# Nanobody mutations against a Bacillota general stress protein

A surface made mostly of loops, with acidic and polar groups scattered among nonpolar ones, poses a chemical problem: a binder must cover the hydrocarbon without paying too much to strip water from its neighbours. The site considered here was such a surface, on a general stress protein from Bacillota containing an FMN-binding split barrel domain.

Target sequence: MEQQTKEAIIKLIENSRDAIACSIDSDGFPNAKNMFKIKHEGLKTFWFSTNTSAIRTSQWMHNSKSCIYFLDAEDFHGLMLTGHMKVFLDDETKQNFWKEGDEQYYPLGPTDPDYCMLCFTAEKGNYYHGLQKHLFSVEELQDYNRHAL

Starting nanobody: DVQLVESGGGLVQPGGSLRLSCAASGFTSSILVMGWFRQAPGKEREFIGAINVSIGIIYYAVSEKGRFTISRDNSKNTLYLQMNSLRPEDTAVYYCAAVAPIPGGGPGLRKGYWGQGTLVTVSS

Predicted complex (target, then binder):
């Protein structure tokens, strides 16, 4: 993958506040929801929060297969990352990501039973820019990063 | 008008069992989640477990070792905590909590509710 394309992928992720996250329902249909990206580590891990009571949370507990999608309509490029979504219900993880203002969504605080964290672990990517697409393994791209200037 | 009332606390010997109840009343919107917490003297409030009311999924704190079981009445207004093999370190005030949409509030806005708590003392 060219360095310019790799930089464009990273920039798209860094400039995105949201991602569309996908799950599989009990009938096998894809479901999608716009989710706020709380934190990411390169192209590998992406953190979100959601309500434990949400239907998508139970869908990921049943079937962790997922994808997330980033779109920049102005520059006509987009990124799909395929991987797995993991639900975290433990107080340590929830406290680690807790911020002032979150009580408007999770009113019982960092240990609110309706507050959970989501971690998406990416395995493969598909990057579109104009009419071109670039398929890649996330692991291969991480090794390339070790040589960045 | 909204109330969560815990009951069933008391003094129990180590190795014993207790069943706590939480009666919910006065909610005008659907309860989304109900759960149990506890607070031992001098410690922060600790999550025990909860139920997603709409789909019936029960989940427990990572530290929970399977001595406690959450269940809900068919009426869907009462949450239970069955505590077995009780130890002195289980001594605490046990709280019921619920999360529901704010009546008339905007999308995604929620309110938390706490009971007054019921004291469980595990002592020989």
């Amino acid at each position: 993958m060219e360095q310019q394309t790799k930089e464009a992928i990273i920039k798209l992720i860094e400039n995105s506040r949201d991602a569309i996250a996908c799950s599989i329902d009990s009938d096998g249909f894809p479901n999608a929801k716009n989710m706020f990206k709380i934190k990411h580590e390169g192209l590998k891990t992406f953190w979100f929060s959601t309500n434990t009571s949400a239907i998508r949370t139970s869908q990921w507990m049943h079937n962790s297969k997922s994808c997330i999608y980033f779109l920049d309509a102005e520059d006509f490029h987009g990124l799909m990352l395929t991987g797995h979504m993991k639900v975290f219900l433990d107080d340590e993880t929830k406290q680690n990501f807790w911020k002032e203002g979150d009580e408007q969504y999770y009113p019982l605080g960092p240990t609110d039973p309706d507050y959970c964290m989501l971690c998406f672990t990416a395995e493969k990517g598909n990057y579109y820019h104009g009419l071109q697409k670039h398929l890649f393994s996330v692991e291969e791209l991480q090794d390339y990063n070790r040589h960045a200037l | 008008d909204v109330q969560l009332v815990e009951s069933g606390g008391g003094l129990v010997q180590p190795g014993g069992s207790l069943r706590l109840s939480c009666a919910a009343s006065g909610f005008t919107s659907s309860i989304l989640v109900m759960g149990w917490f506890r607070q031992a003297p001098g410690k922060e409030r600790e999550f025990i477990g909860a139920i997603n009311v709409s789909i019936g999924i029960i989940y427990y704190a990572v530290s929970e070792k399977g001595r406690f079981t959450i269940s809900r009445d068919n009426s869907k207004n009462t949450l239970y905590l069955q505590m077995n093999s009780l130890r002195p370190e289980d001594t605490a005030v046990y709280y019921c909590a619920a999360v529901a949409p704010i009546p008339g509030g905007g999308p995604g806005l929620r309110k938390g509710y706490w009971g007054q708590g019921t004291l469980v003392t595990v002592s020989s």

Numbering is sequential along each chain rather than following an antibody scheme. Every structure and outcome reflects a computational prediction of the interface, not a laboratory measurement.

## L109→F

L109 sat in CDR3, the binder's third recognition loop. Its partners were unknown, because the starting design could not be placed reliably on the target. Phenylalanine came out behind in the prediction and was dropped. The mutant's placement was also uncertain, so no contact explained the loss.

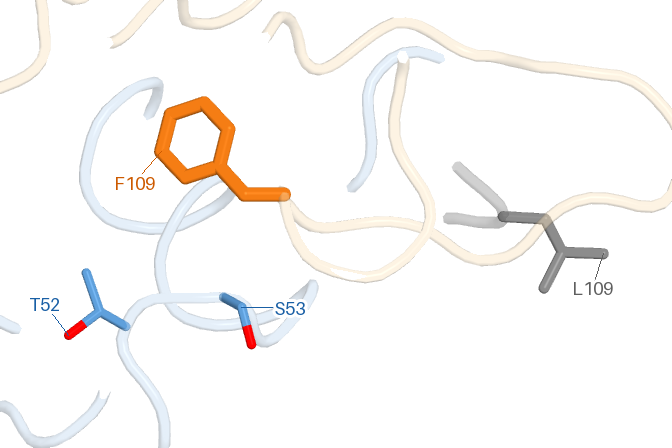
L109→F near target T52 and S53, with the old binder laid onto the new pose, the old side chain gray, the new one orange and target residues blue. Each close-up shows one of several predicted models, with close polar atoms joined by dashes; only those that persist from model to model count as bonds in the text.

## S54→E

Binder S54, in CDR2, likewise had no assignable partners. Glutamate left predicted binding about the same, and the start remained the best design so far. With the longer, charged side chain, the binding geometry was still unresolved.

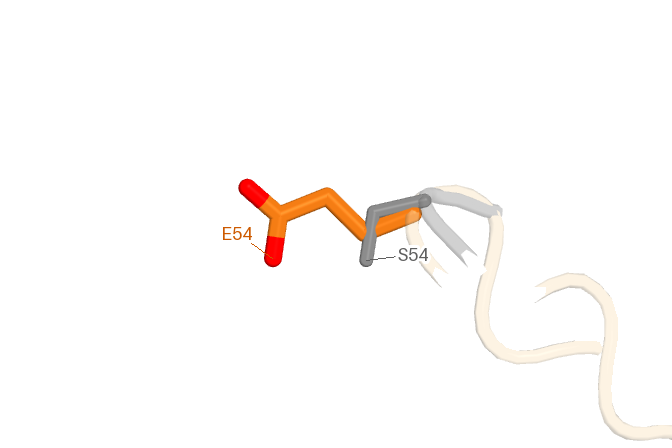
S54→E with the old binder laid onto the new pose and no target residue near enough to draw.

## G106→P

Binder G106 lay in CDR3, again without known contacts. Proline brought a large predicted gain, and this mutant became the best design so far.

The nanobody now had a defined position, although P106 itself made no consistent contact with the target. Glycine allows many backbone conformations, whereas proline's ring permits few, so the mutation may have held CDR3 in a shape suited to the site.

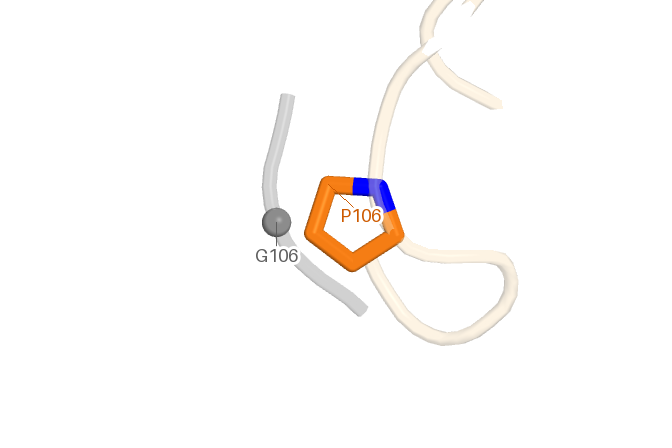
G106→P, with no target residue within drawing range.

## V33→F

In the P106 design, V33 of CDR1 rested against target P113 and D114. With phenylalanine there, the modelled interface deteriorated sharply, and valine was kept. The mutant could no longer be placed with confidence, which suggested that the aromatic ring was too bulky for the space.

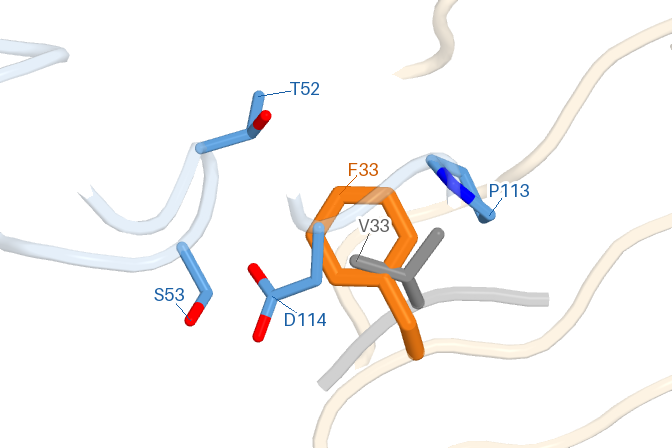
V33→F beside target T52, S53, P113 and D114.

## R110→M

R110, in the binder's CDR3, formed a hydrogen bond to target N51, lay against P107 and made a salt bridge with D114. The methionine mutant was a much poorer predicted binder and was set aside.

M110 kept only the contact with target P107. Elsewhere, binder F47 shifted from target T111 to P113, and binder N52 replaced L32 against target S53. The lost polar interactions could not be separated from this wider rearrangement, so the cause remained open.

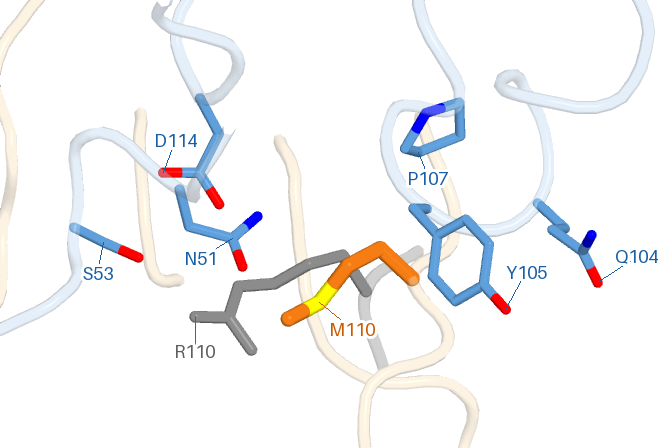
R110→M among target residues including N51, P107 and D114.

## P106→S

Binder P106 had no regular partner on the target. Predicted binding was far weaker with serine, so proline stayed. S106 had no steady partner either, and the only new contact was between binder N52 and target S53. With glycine and serine both far behind proline, backbone restraint in CDR3 was the likeliest explanation.

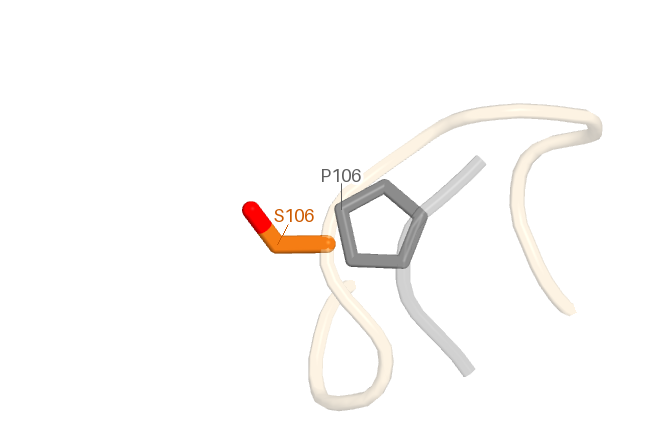
P106→S, with no target residue close enough to show.

## R110→G

This mutation removed the CDR3 side chain that reached target N51, P107 and D114. The result was a large predicted loss, and arginine was retained. No reliable binding geometry remained. Glycine may have loosened the loop as well as deleting its contacts.

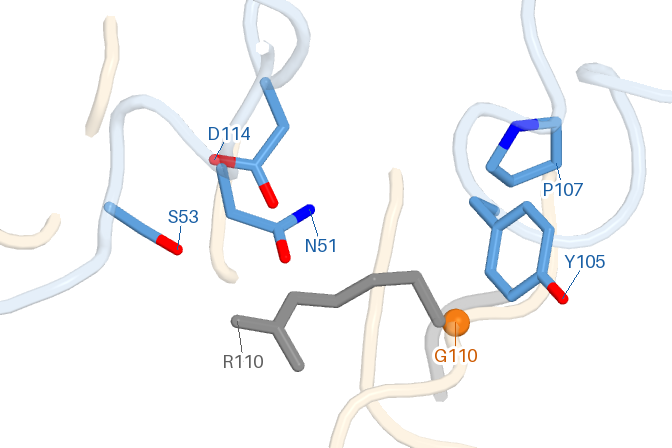
R110→G near target N51, S53, Y105, P107 and D114.

## A97→V

Binder A97, at the base of CDR3, only grazed target L108. Valine made a poorer predicted binder and was not carried forward. V97 did pack against that leucine, so the contacts did not account for the loss. A branched side chain may have fitted less well at the foot of the loop.

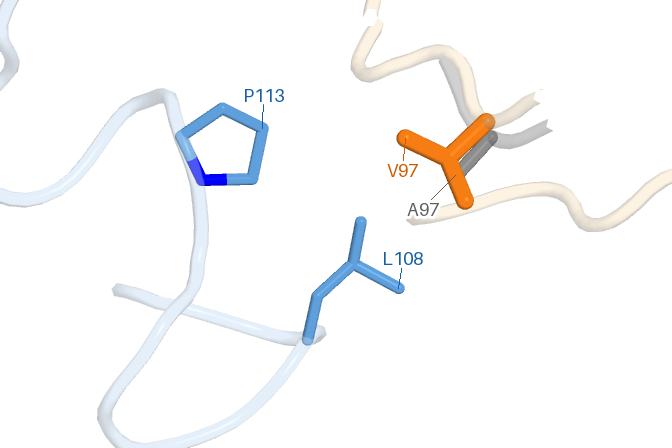
A97→V beside target L108 and P113.

## L32→M

L32 of CDR1 leaned on target S53. The methionine mutant came out far behind in the prediction and was discarded.

M32 still touched that serine, which binder N52 now also reached, while binder F47 moved from target T111 to P113. Exchanging a branched side chain for a flexible one may have altered how the nanobody sat, though the contacts gave no clear reason for so large an effect.

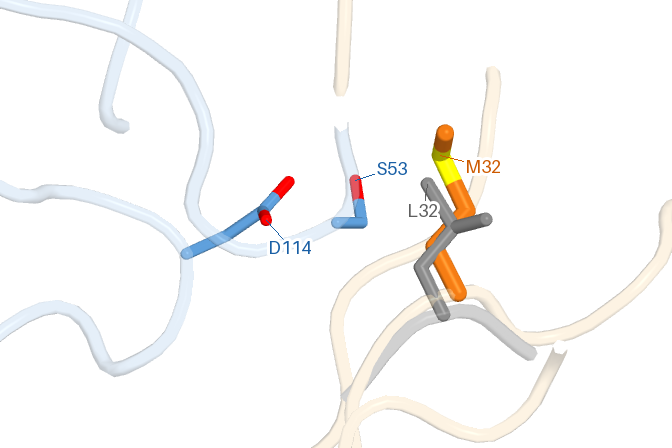
L32→M next to target S53 and D114.

## I57→F

Binder I57, in CDR2, made only glancing contact with target M61. The modelled interface improved with phenylalanine, which joined P106 in the best design so far.

F57 packed against target M61 and L89. Its broad ring probably covered these nonpolar side chains better than isoleucine could. The gain came despite the loss of binder Y59's contact with target P113 and binder R110's hydrogen bond to target N51.

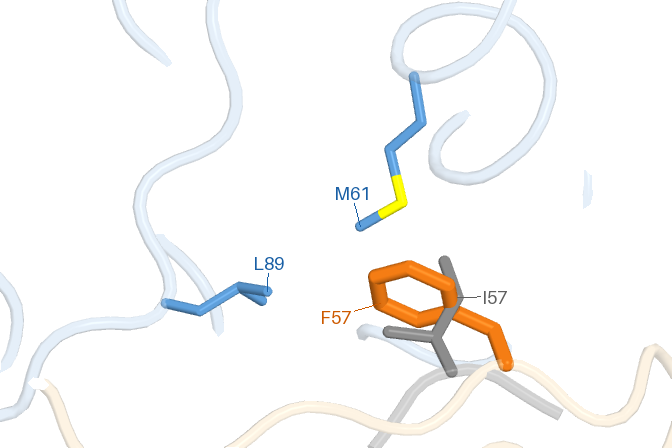
I57→F with target M61 and L89.

## N52→V

N52, also in CDR2, just brushed target T52 and S53. Predicted binding was stronger with valine, and the mutation was carried forward alongside F57 and P106.

V52 settled against both target residues. Binder Y59 regained target P113, and binder R110 recovered its hydrogen bond to target N51. Valine likely offered closer packing without the cost of partly burying an amide.

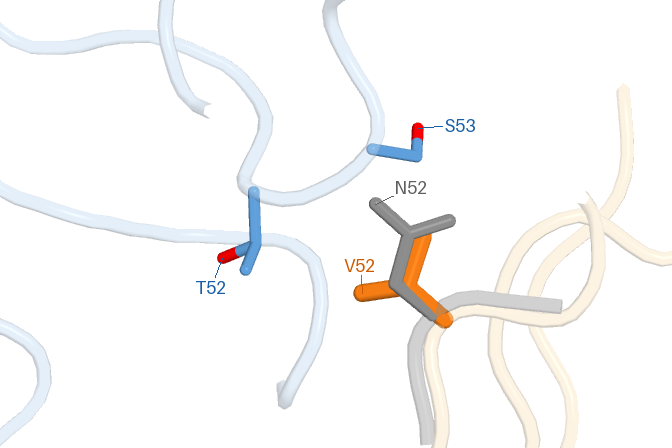
N52→V with target T52 and S53.

## V33→I

Binder V33, still against target P113 and D114, was enlarged by one carbon to isoleucine. The prediction was essentially unchanged, so valine stayed. I33 kept both partners and added target T52. This CDR1 position apparently had room for a little extra bulk, though the earlier design had not accepted a ring.

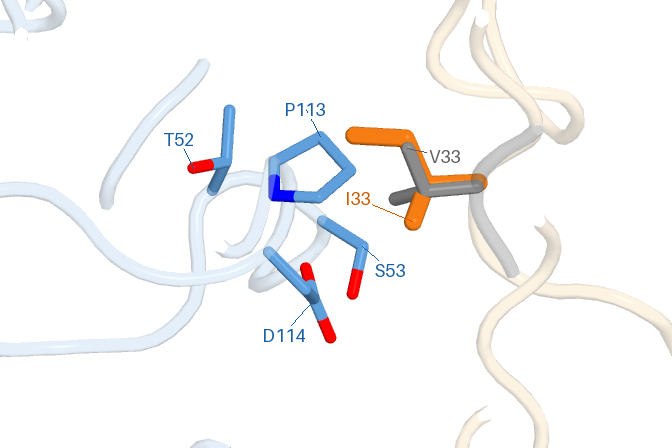
V33→I amid target T52, S53, P113 and D114.

## R110→T

Binder R110 engaged target N51, P107 and D114 as before. Threonine came out about level in the prediction and was not adopted.

T110 only skimmed target Y105 and P107, so arginine's contacts seemed dispensable here. Methionine and glycine had been tested before binder F57 and V52 were present, and the improved CDR2 contacts may have reduced reliance on position 110. Differences among the substitutes themselves could also have mattered.

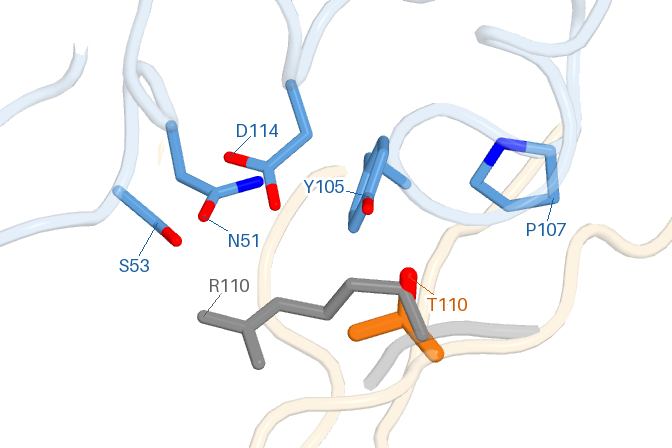
R110→T near target N51, Y105, P107 and D114.

## V52→I

V52 of CDR2 lay against target T52 and S53. Isoleucine gave neither a clear predicted gain nor a loss, and valine remained. I52 touched the same residues, suggesting that either branched nonpolar side chain sufficed.

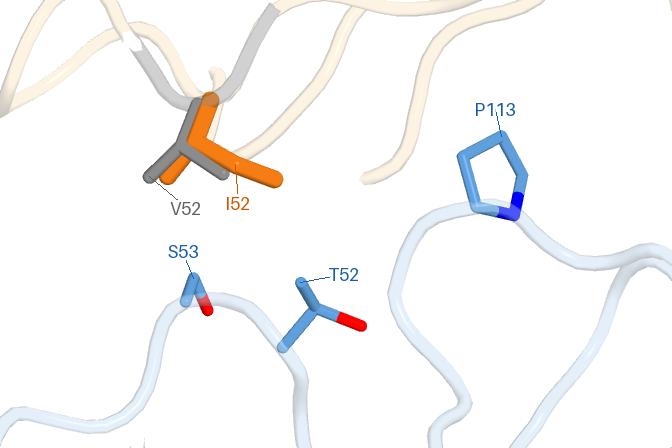
V52→I beside target T52, S53 and P113.

## R110→E

Glutamate reversed the charge of binder R110, which had paired with target D114 and contacted N51 and P107. Predicted binding held about steady, and the best design so far kept arginine.

E110 preserved the hydrogen bond to target N51 and the packing with P107, but put a negative charge near D114. Together with threonine, it implied that the salt bridge was not essential in this background.

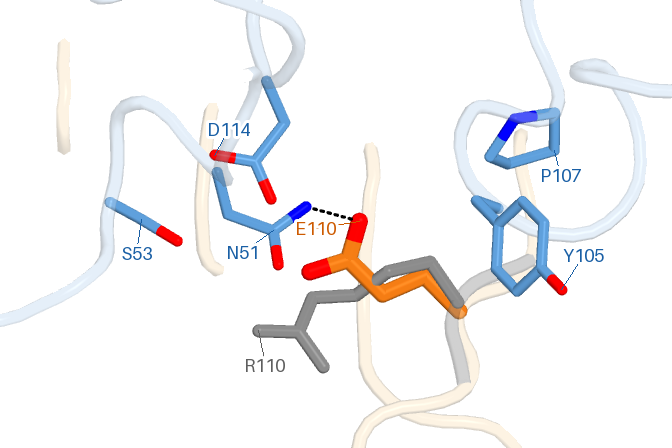
R110→E among target residues including N51, P107 and D114.

## The resulting design and the target's preferences

The best design overall combined G106→P, I57→F and N52→V. It was a far better predicted binder than the start, with a confidently modelled interface.

Final sequence: DVQLVESGGGLVQPGGSLRLSCAASGFTSSILVMGWFRQAPGKEREFIGAIVVSIGFIYYAVSEKGRFTISRDNSKNTLYLQMNSLRPEDTAVYYCAAVAPIPGGPPGLRKGYWGQGTLVTVSS

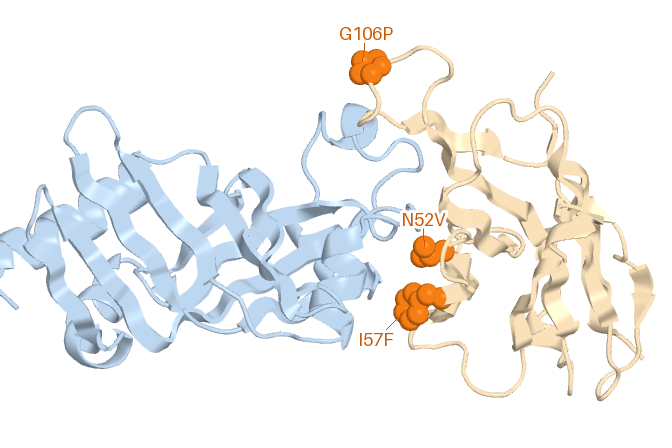
The whole final complex, with the target pale blue, the binder pale orange and side chains that differ from the start as orange spheres.

The predictions favored largely nonpolar packing centred on target P113, which was surrounded by binder V33, F37, F47, A50 and Y59, the last also hydrogen-bonding to its backbone. Binder V99 and W114 covered target L108. In CDR2, they favored an aromatic ring at position 57 against target M61 and L89, and valine or isoleucine at position 52 against target T52 and S53.

In CDR3, proline at 106 gave the largest predicted gain, probably by shaping the loop. Arginine was the best-supported choice at binder 110: threonine and glutamate matched it in the later design, but methionine and glycine were costly earlier. The predictions also argued against glycine or serine at binder 106, phenylalanine at 33, methionine at 32 and valine at 97, as well as phenylalanine at 109, which was tested only in the starting design.